Designing a nanobody against Listeria cytochrome P-450:NADPH-P-450 reductase

The target is a Listeria cytochrome P-450:NADPH-P-450 reductase, or possibly one domain of it: MLDWKGVVLREEALRRAMLASDVSSLDRLLADDFVFVDHFGRKVTKQDDLEAHRQKVFQLHQLDIVAQDKRVVGGNVVTVSEVVLAGVADGESFTDRLVYTRIWRKDAENGWQVTSGQCTRIQ

The starting binder is a nanobody: QVQLVESGGGLVQAGGSLRLSCAASGFTRLVIRMGWYRQAPGKEREFVAAINYVFGLTYYADSVKGRFTISRDNAKNTVYLQMNSLKPEDTAVYYCAVRTLNSDGSERPEDYWGQGTQVTVSS

Structure prediction before any mutation:
Amino acid sequence: MLDWKGVVLREEALRRAMLASDVSSLDRLLADDFVFVDHFGRKVTKQDDLEAHRQKVFQLHQLDIVAQDKRVVGGNVVTVSEVVLAGVADGESFTDRLVYTRIWRKDAENGWQVTSGQCTRIQ
Amino acid sequence: QVQLVESGGGLVQAGGSLRLSCAASGFTRLVIRMGWYRQAPGKEREFVAAINYVFGLTYYADSVKGRFTISRDNAKNTVYLQMNSLKPEDTAVYYCAVRTLNSDGSERPEDYWGQGTQVTVSS
């Protein structure tokens, strides 16, 4: 029985962890085989993502979900989340609007985790 | 192994243009920033321009804003510096710099430097 409503809570936990650069929470929310494709088309591993937060490559101060769709696909949940974000990278402020597509897989020990994702920029 | 291949330097008359390029290869860690610094004889190395590889932000020293443009090749880890309206005070050795996530457990990213390419702007 898929508890896809639990993914809504996990998406919110992920949002808070990204906003706070909470590496411990990110480690629990991302599968060990997690891969992300950024808007440059680069593959970013779980360790790359955690280290980018740990080394403060950027720091977010706004990450708002403005729309979110969810679909159950083959025992997994796919989310499509449109977000508005703002932060600082290399001492410079930025704002952006992105759409994240994430695949959530339920792990017997860890609950729902992201196995893959990507984002695109909305102009 | 890590390679930074700089090209495009040379001699140019004031008001002219040059395009520098830096091709980066052999990195095992995620590249998070690429950019250019310059050093004139008897002066400290100074920042010129950079592009952030996480959000695509570009940064320029005040002395080059409006004259220099940094860009990347989407298919490669290659960054370009288009230098227009060159002035004698732009004469320097230009260094490519690459920043990656570090590999030694510190909370600071690692910096890599090219060997430099000479740009000489004559009156």

Numbering runs sequentially along each chain, with no antibody scheme. The target site includes a helical stretch bearing Asp48, Glu51, Ala52 and Gln55, a strand bearing Arg42, and a loop bearing Asp90. Target Phe40, Val57, Phe58 and Phe94 supply hydrophobic surface. The nanobody's CDR3 loop faces the helix, while CDR1 and CDR2 cover most of the rest. All structures and outcomes here are computed, and none comes from an assay. Each mutant is built on and compared with the working design, the best sequence so far.

The combined Tyr53Trp, Val54Asn and Phe55Gly change is predicted to hurt binding severely. In the starting CDR2, Tyr53 lies against target Arg42, Val54 against target Phe58, and Phe55 against target Phe58 and Phe94. The mutant cannot be placed reliably, so its contacts are unknown. Losing hydrophobic cover over the target phenylalanines is a plausible cause, but no single substitution can be blamed.

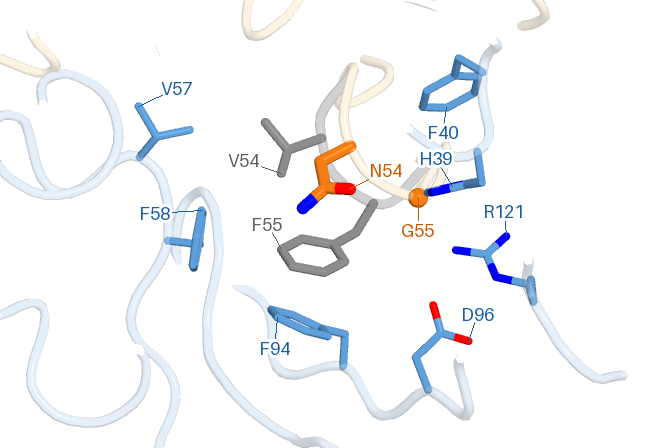
Val54Asn and Phe55Gly overlaid on the earlier pose, with old side chains gray, new ones orange, and target residues including Phe58, Phe94 and Arg121 blue. Dashes in these pictures mark polar contacts in a single prediction; some don't hold up in repeat predictions, and the text doesn't count them.

Adding Leu101Gln to the binder is expected to make binding much weaker. Leu101, in CDR3, rests on target Asp48, Glu51, Ala52 and Gln55, and with glutamine no dependable pose emerges. Even a polar helix exposes nonpolar carbon atoms, which leucine probably covers better than an amide can.

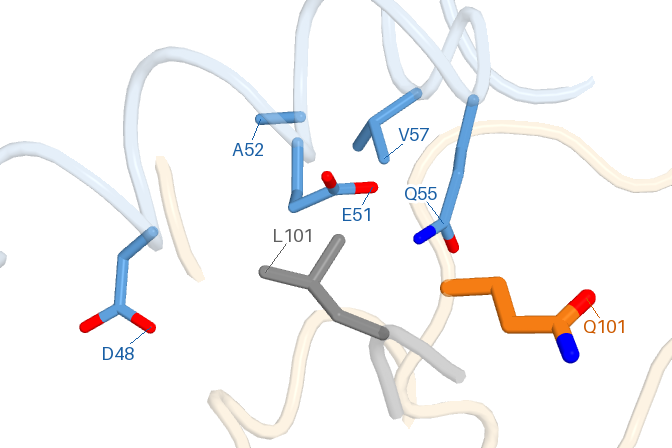
Leu101Gln overlaid on the earlier pose, beside target Asp48, Glu51, Ala52 and Gln55.

In the predictions, Ser106His appears to boost binding. Serine at this CDR3 position only grazes target Gln55, while histidine brushes Glu51 as well. A larger polar side chain may suit the acidic helix, though such light contacts do not fully explain the gain. Ser106His enters the working design.

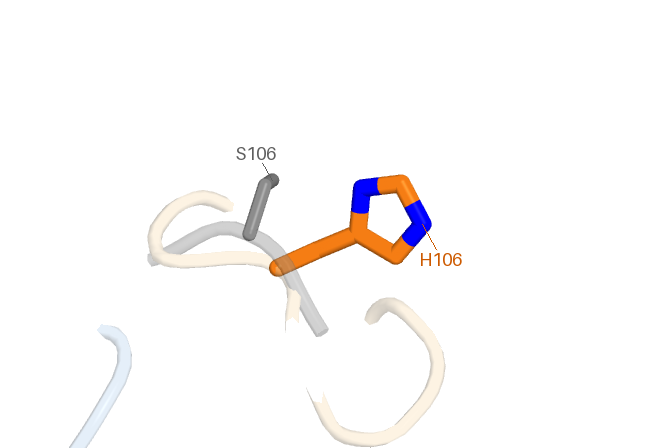
Ser106His, with no target residue close enough to be drawn.

The Tyr53Met change is computed to hurt binding and is set aside. The CDR2 tyrosine leans on target Arg42, whereas methionine makes a backbone hydrogen bond to it without that packing. A flat ring may offer arginine a better surface than a flexible chain does here.

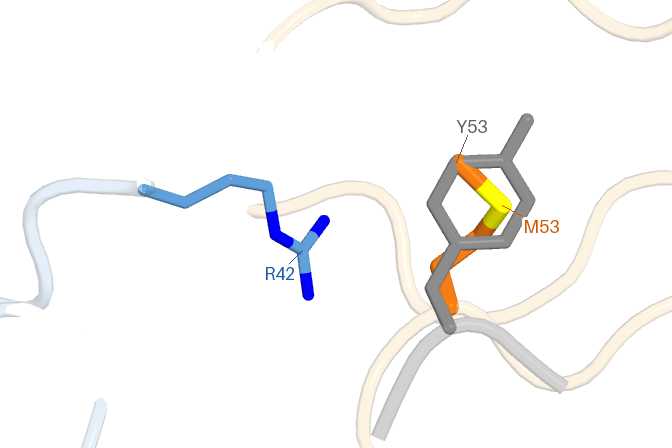
Tyr53Met beside target Arg42.

Adding Leu101Met, Ser103Arg and Asp104Gly should make predicted binding much weaker. In the working CDR3, Leu101 sits on the target helix, Ser103 skims target Glu51 and Gln55, and Asp104 hydrogen-bonds to target Gln47. The mutant's placement is uncertain. Removing binder Asp104 could ease repulsion from nearby target Glu51, but any such benefit seems outweighed, perhaps by the loss of the leucine or the hydrogen bond.

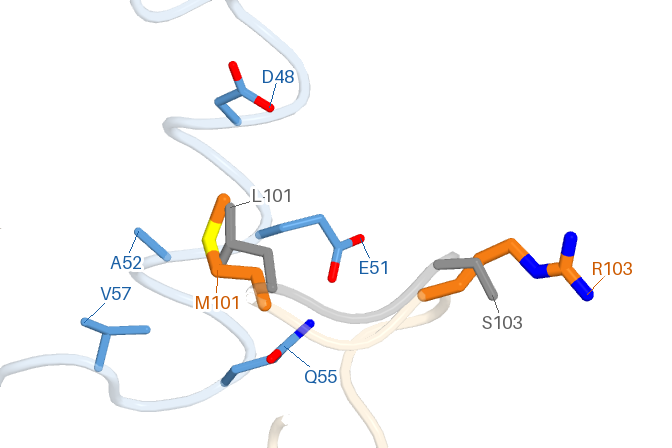
Leu101Met and Ser103Arg near target Asp48, Glu51, Ala52 and Gln55.

As modelled, Arg33Asn appears to compromise binding badly. Arg33, in CDR1, makes only glancing contact with target Asp90, yet asparagine leaves the complex without a trustworthy pose. Opposite charges attract at a distance, so the arginine may matter more than its contact suggests.

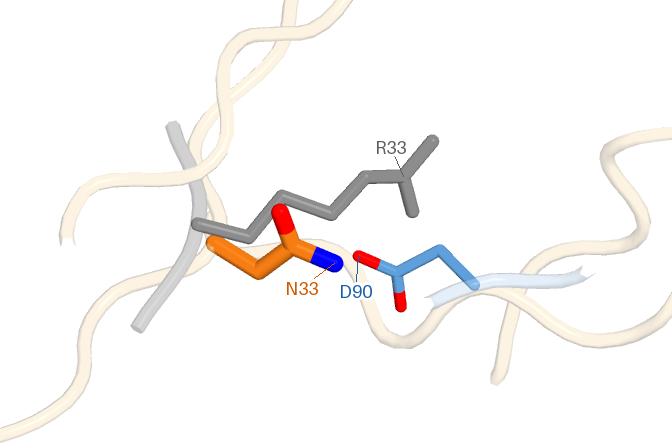
Arg33Asn overlaid on the earlier pose, near target Asp90.

The Arg99Tyr change greatly hurts predicted binding. Arg99, in CDR3, forms a salt bridge with target Asp90, and the tyrosine mutant has no reliable placement. Tyrosine offers bulk but no positive charge, which again suggests that this aspartate favors basic neighbors.

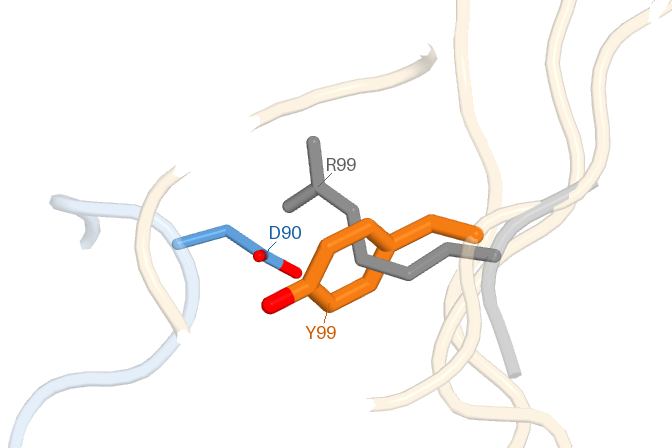
Arg99Tyr overlaid on the earlier pose, near target Asp90.

Adding Tyr53Phe, Phe55Gly and Asn102Thr is expected to make binding far weaker. In the working design, Tyr53 contacts target Arg42, Phe55 nestles among target His39, Leu85 and Phe94, and Asn102 in CDR3 makes a backbone hydrogen bond to target Gln55. No convincing pose remains. Phe55Gly, which removes a ring and loosens the backbone, also occurs in the first mutant, making it a suspect without isolating its effect.

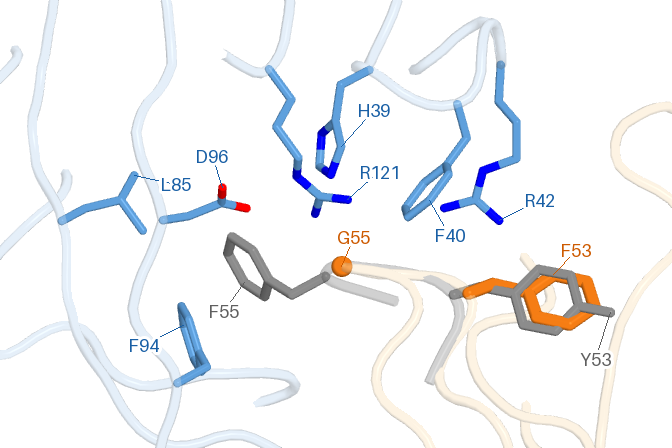
Phe55Gly and Tyr53Phe overlaid on the earlier pose, with target residues including His39, Arg42, Leu85 and Phe94.

By computation, Leu30Lys, Arg33Leu and Leu101Tyr together appear to compromise binding severely. Leu30, in CDR1, lies on target Arg42 and Asp48, Arg33 is near target Asp90, and Leu101 covers the target helix. With the new pose uncertain, several explanations stay open: the lysine may repel target Arg42, the attraction to target Asp90 may fade, or the tyrosine may be too bulky.

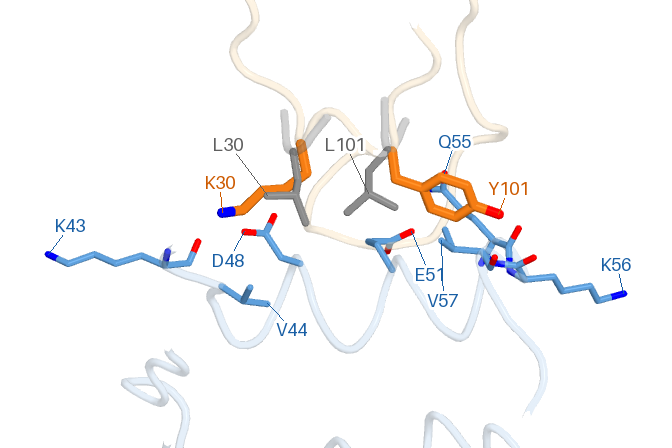
Leu101Tyr and Leu30Lys overlaid on the earlier pose, with target residues including Val44, Asp48, Glu51 and Gln55.

The Ile32Phe, Leu57Thr and Glu107Leu change is predicted to hurt binding greatly. Beforehand, Ile32 in CDR1 meets target Val57, Leu57 in CDR2 meets target Phe94, and Glu107 in CDR3 grazes target Arg54 and Gln55. The mutant docks differently, and none of the new residues holds a consistent contact. Enlarging one hydrophobic side chain while making another smaller and more polar may spoil the fit.

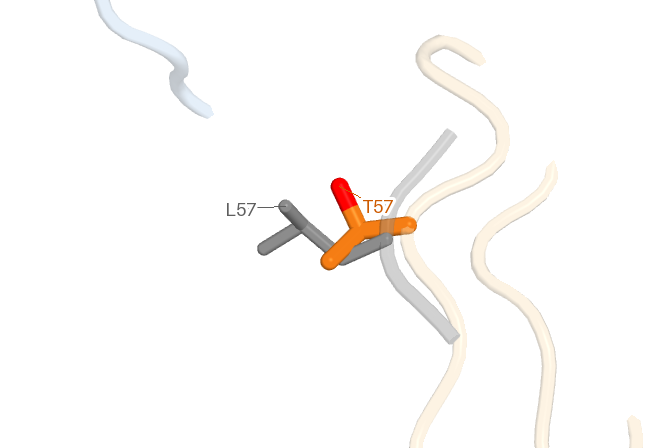
Leu57Thr with the old binder overlaid on the new pose and no target residue close enough to be drawn.

Adding Leu30Ile, Asn52Asp and Asp104Pro should make modelled binding much weaker. Binder Leu30 contacts target Arg42 and Asp48, Asn52 in CDR2 hydrogen-bonds to target Asp90, and binder Asp104 does so to target Gln47. The mutant cannot be positioned with confidence. Aspartate at 52 would replace a hydrogen-bond donor with a negative charge facing another, although isoleucine's branching or proline's rigidity could also contribute.

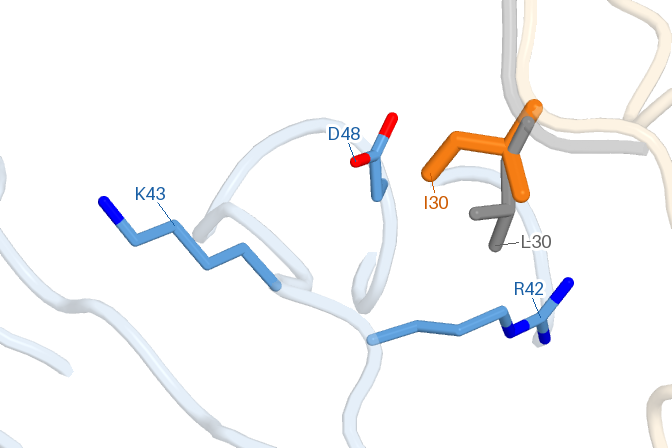
Leu30Ile overlaid on the earlier pose, beside target Arg42, Lys43 and Asp48.

In the predictions, Tyr53Met, Asn102Ser and His106Glu together appear to boost binding. Where tyrosine lay against target Arg42, Met53 now lies against target Phe40 too and makes a backbone hydrogen bond to the arginine. Ser102 keeps the backbone hydrogen bond to target Gln55, Glu106 only brushes that residue, and binder Leu30 gains contact with target Val44. Tyr53Met alone was unfavorable, so either its companions outweigh it or its effect depends on them. All three substitutions join the working design.

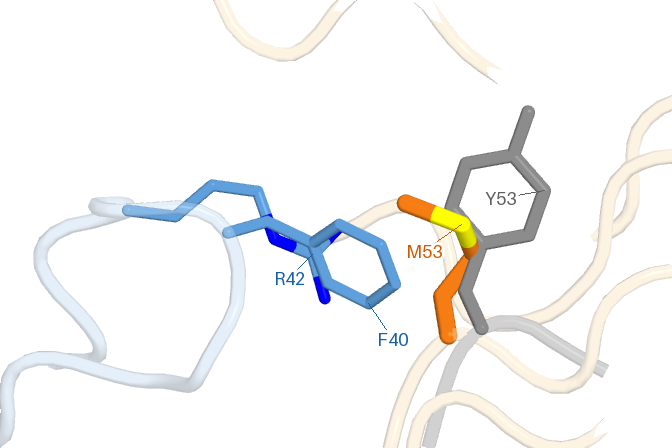
Tyr53Met beside target Phe40 and Arg42.

The Arg29Thr change is roughly neutral for predicted binding and is not kept. Arg29, in CDR1, skims target Asp48 and Glu51, while threonine makes no lasting contact. This charge at the rim of the interface apparently contributes little.

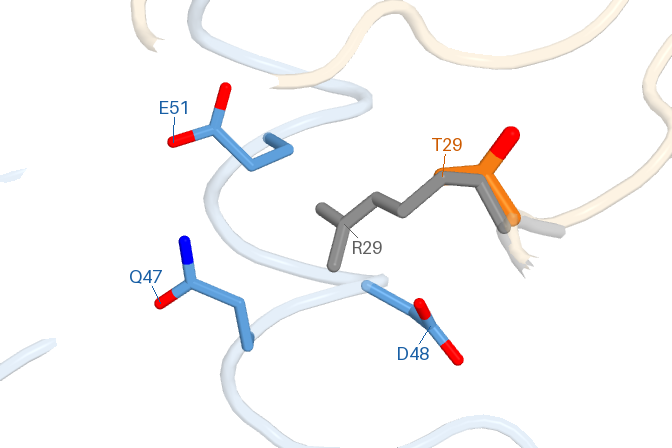
Arg29Thr near target Gln47, Asp48 and Glu51.

Adding Arg29Thr, Gly56Arg and Tyr59Phe is expected to make binding tighter. In CDR2, Gly56 scarcely reaches the target, whereas Arg56 lies along target Phe40 and Arg121, despite sharing the latter's charge. Phe59 keeps the tyrosine's contact with target Glu92 and adds target Asp90, while Thr29 merely grazes target Asp48. Elsewhere, binder Leu30 gains a backbone hydrogen bond to target Asp48, and binder Leu57 reaches target Ala89 and Glu92. In exchange, Met53 loses its packing against target Phe40 and Arg42, and binder Phe55 leaves target Leu85. Since Arg29Thr alone was neutral, the gain probably comes from one or both CDR2 substitutions. All three are carried forward.

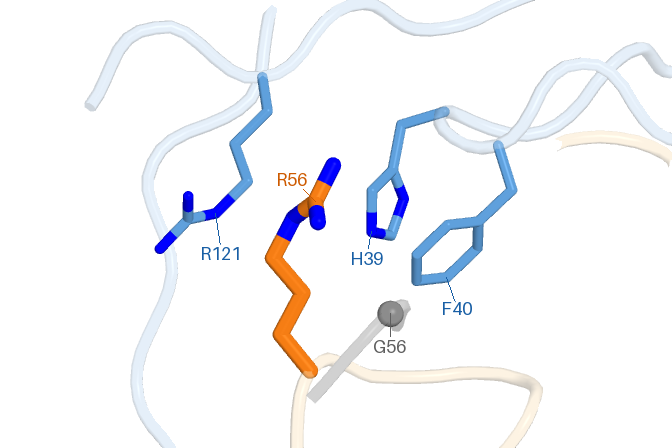
Gly56Arg beside target His39, Phe40 and Arg121.

As modelled, Leu101Ile, Glu106Thr and Arg108Phe together appear to compromise binding severely. Leu101 spans target Asp48, Glu51, Ala52 and Gln55, but isoleucine retains only Asp48. The backbone hydrogen bond from binder position 106 moves from target Arg54 to Gln55, and position 108 stays marginal. Farther away, binder Leu30 loses its hydrogen bond to target Asp48, and binder Arg33 loses the salt bridge it makes with target Asp90 in the working design. Isoleucine branches closer to the backbone and may fit the helix poorly, though its effect is not isolated.

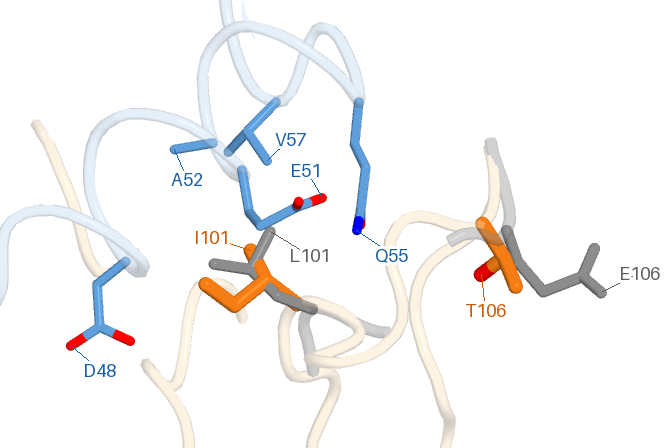
Leu101Ile and Glu106Thr near target Asp48, Glu51, Ala52 and Gln55.

The best design overall carries Arg29Thr, Tyr53Met, Gly56Arg, Tyr59Phe, Asn102Ser and Ser106Glu relative to the start. It is predicted to bind far better than the starting nanobody, with a confidently modelled interface.

Its sequence is: QVQLVESGGGLVQAGGSLRLSCAASGFTTLVIRMGWYRQAPGKEREFVAAINMVFRLTFYADSVKGRFTISRDNAKNTVYLQMNSLKPEDTAVYYCAVRTLSSDGEERPEDYWGQGTQVTVSS

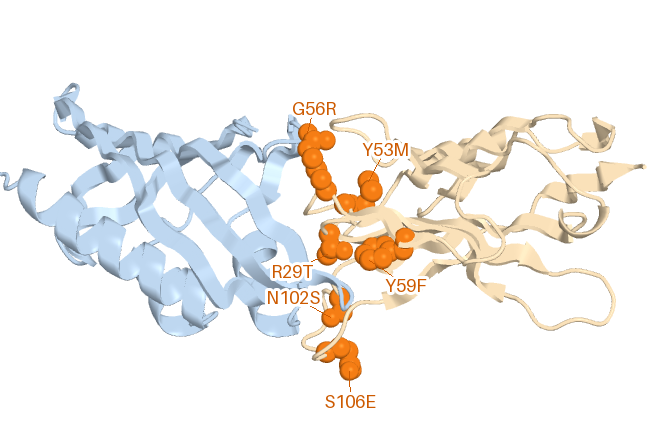
The whole final complex, with the target pale blue, the binder pale orange, and side chains that differ from the start as orange spheres.

Against this target, the predictions favor leucine at binder position 101 to cover the helix. Every mutant replacing it fares much worse, although only glutamine is tried alone. Around target Asp90 they favor arginine at binder positions 33 and 99, each supported by a single substitution, though only Arg33 shows a salt bridge in the final complex. A hydrogen-bond donor at binder position 52 probably suits the same aspartate.

On the less direct evidence of combined substitutions, the predictions also favor hydrophobic side chains at binder positions 30, 32, 54, 55 and 57, the first against target Arg42 and Asp48 and the rest over target Val57, Phe58 and Phe94. Binder Arg56 and Phe59 appear to extend this surface. There is room for variation at binder positions 29, 102 and 106, while the choice at 53 may depend on context. The changes to avoid are reshaping binder Leu101, stripping hydrophobic side chains from CDR2, and removing positive charge or adding negative charge near target Asp90.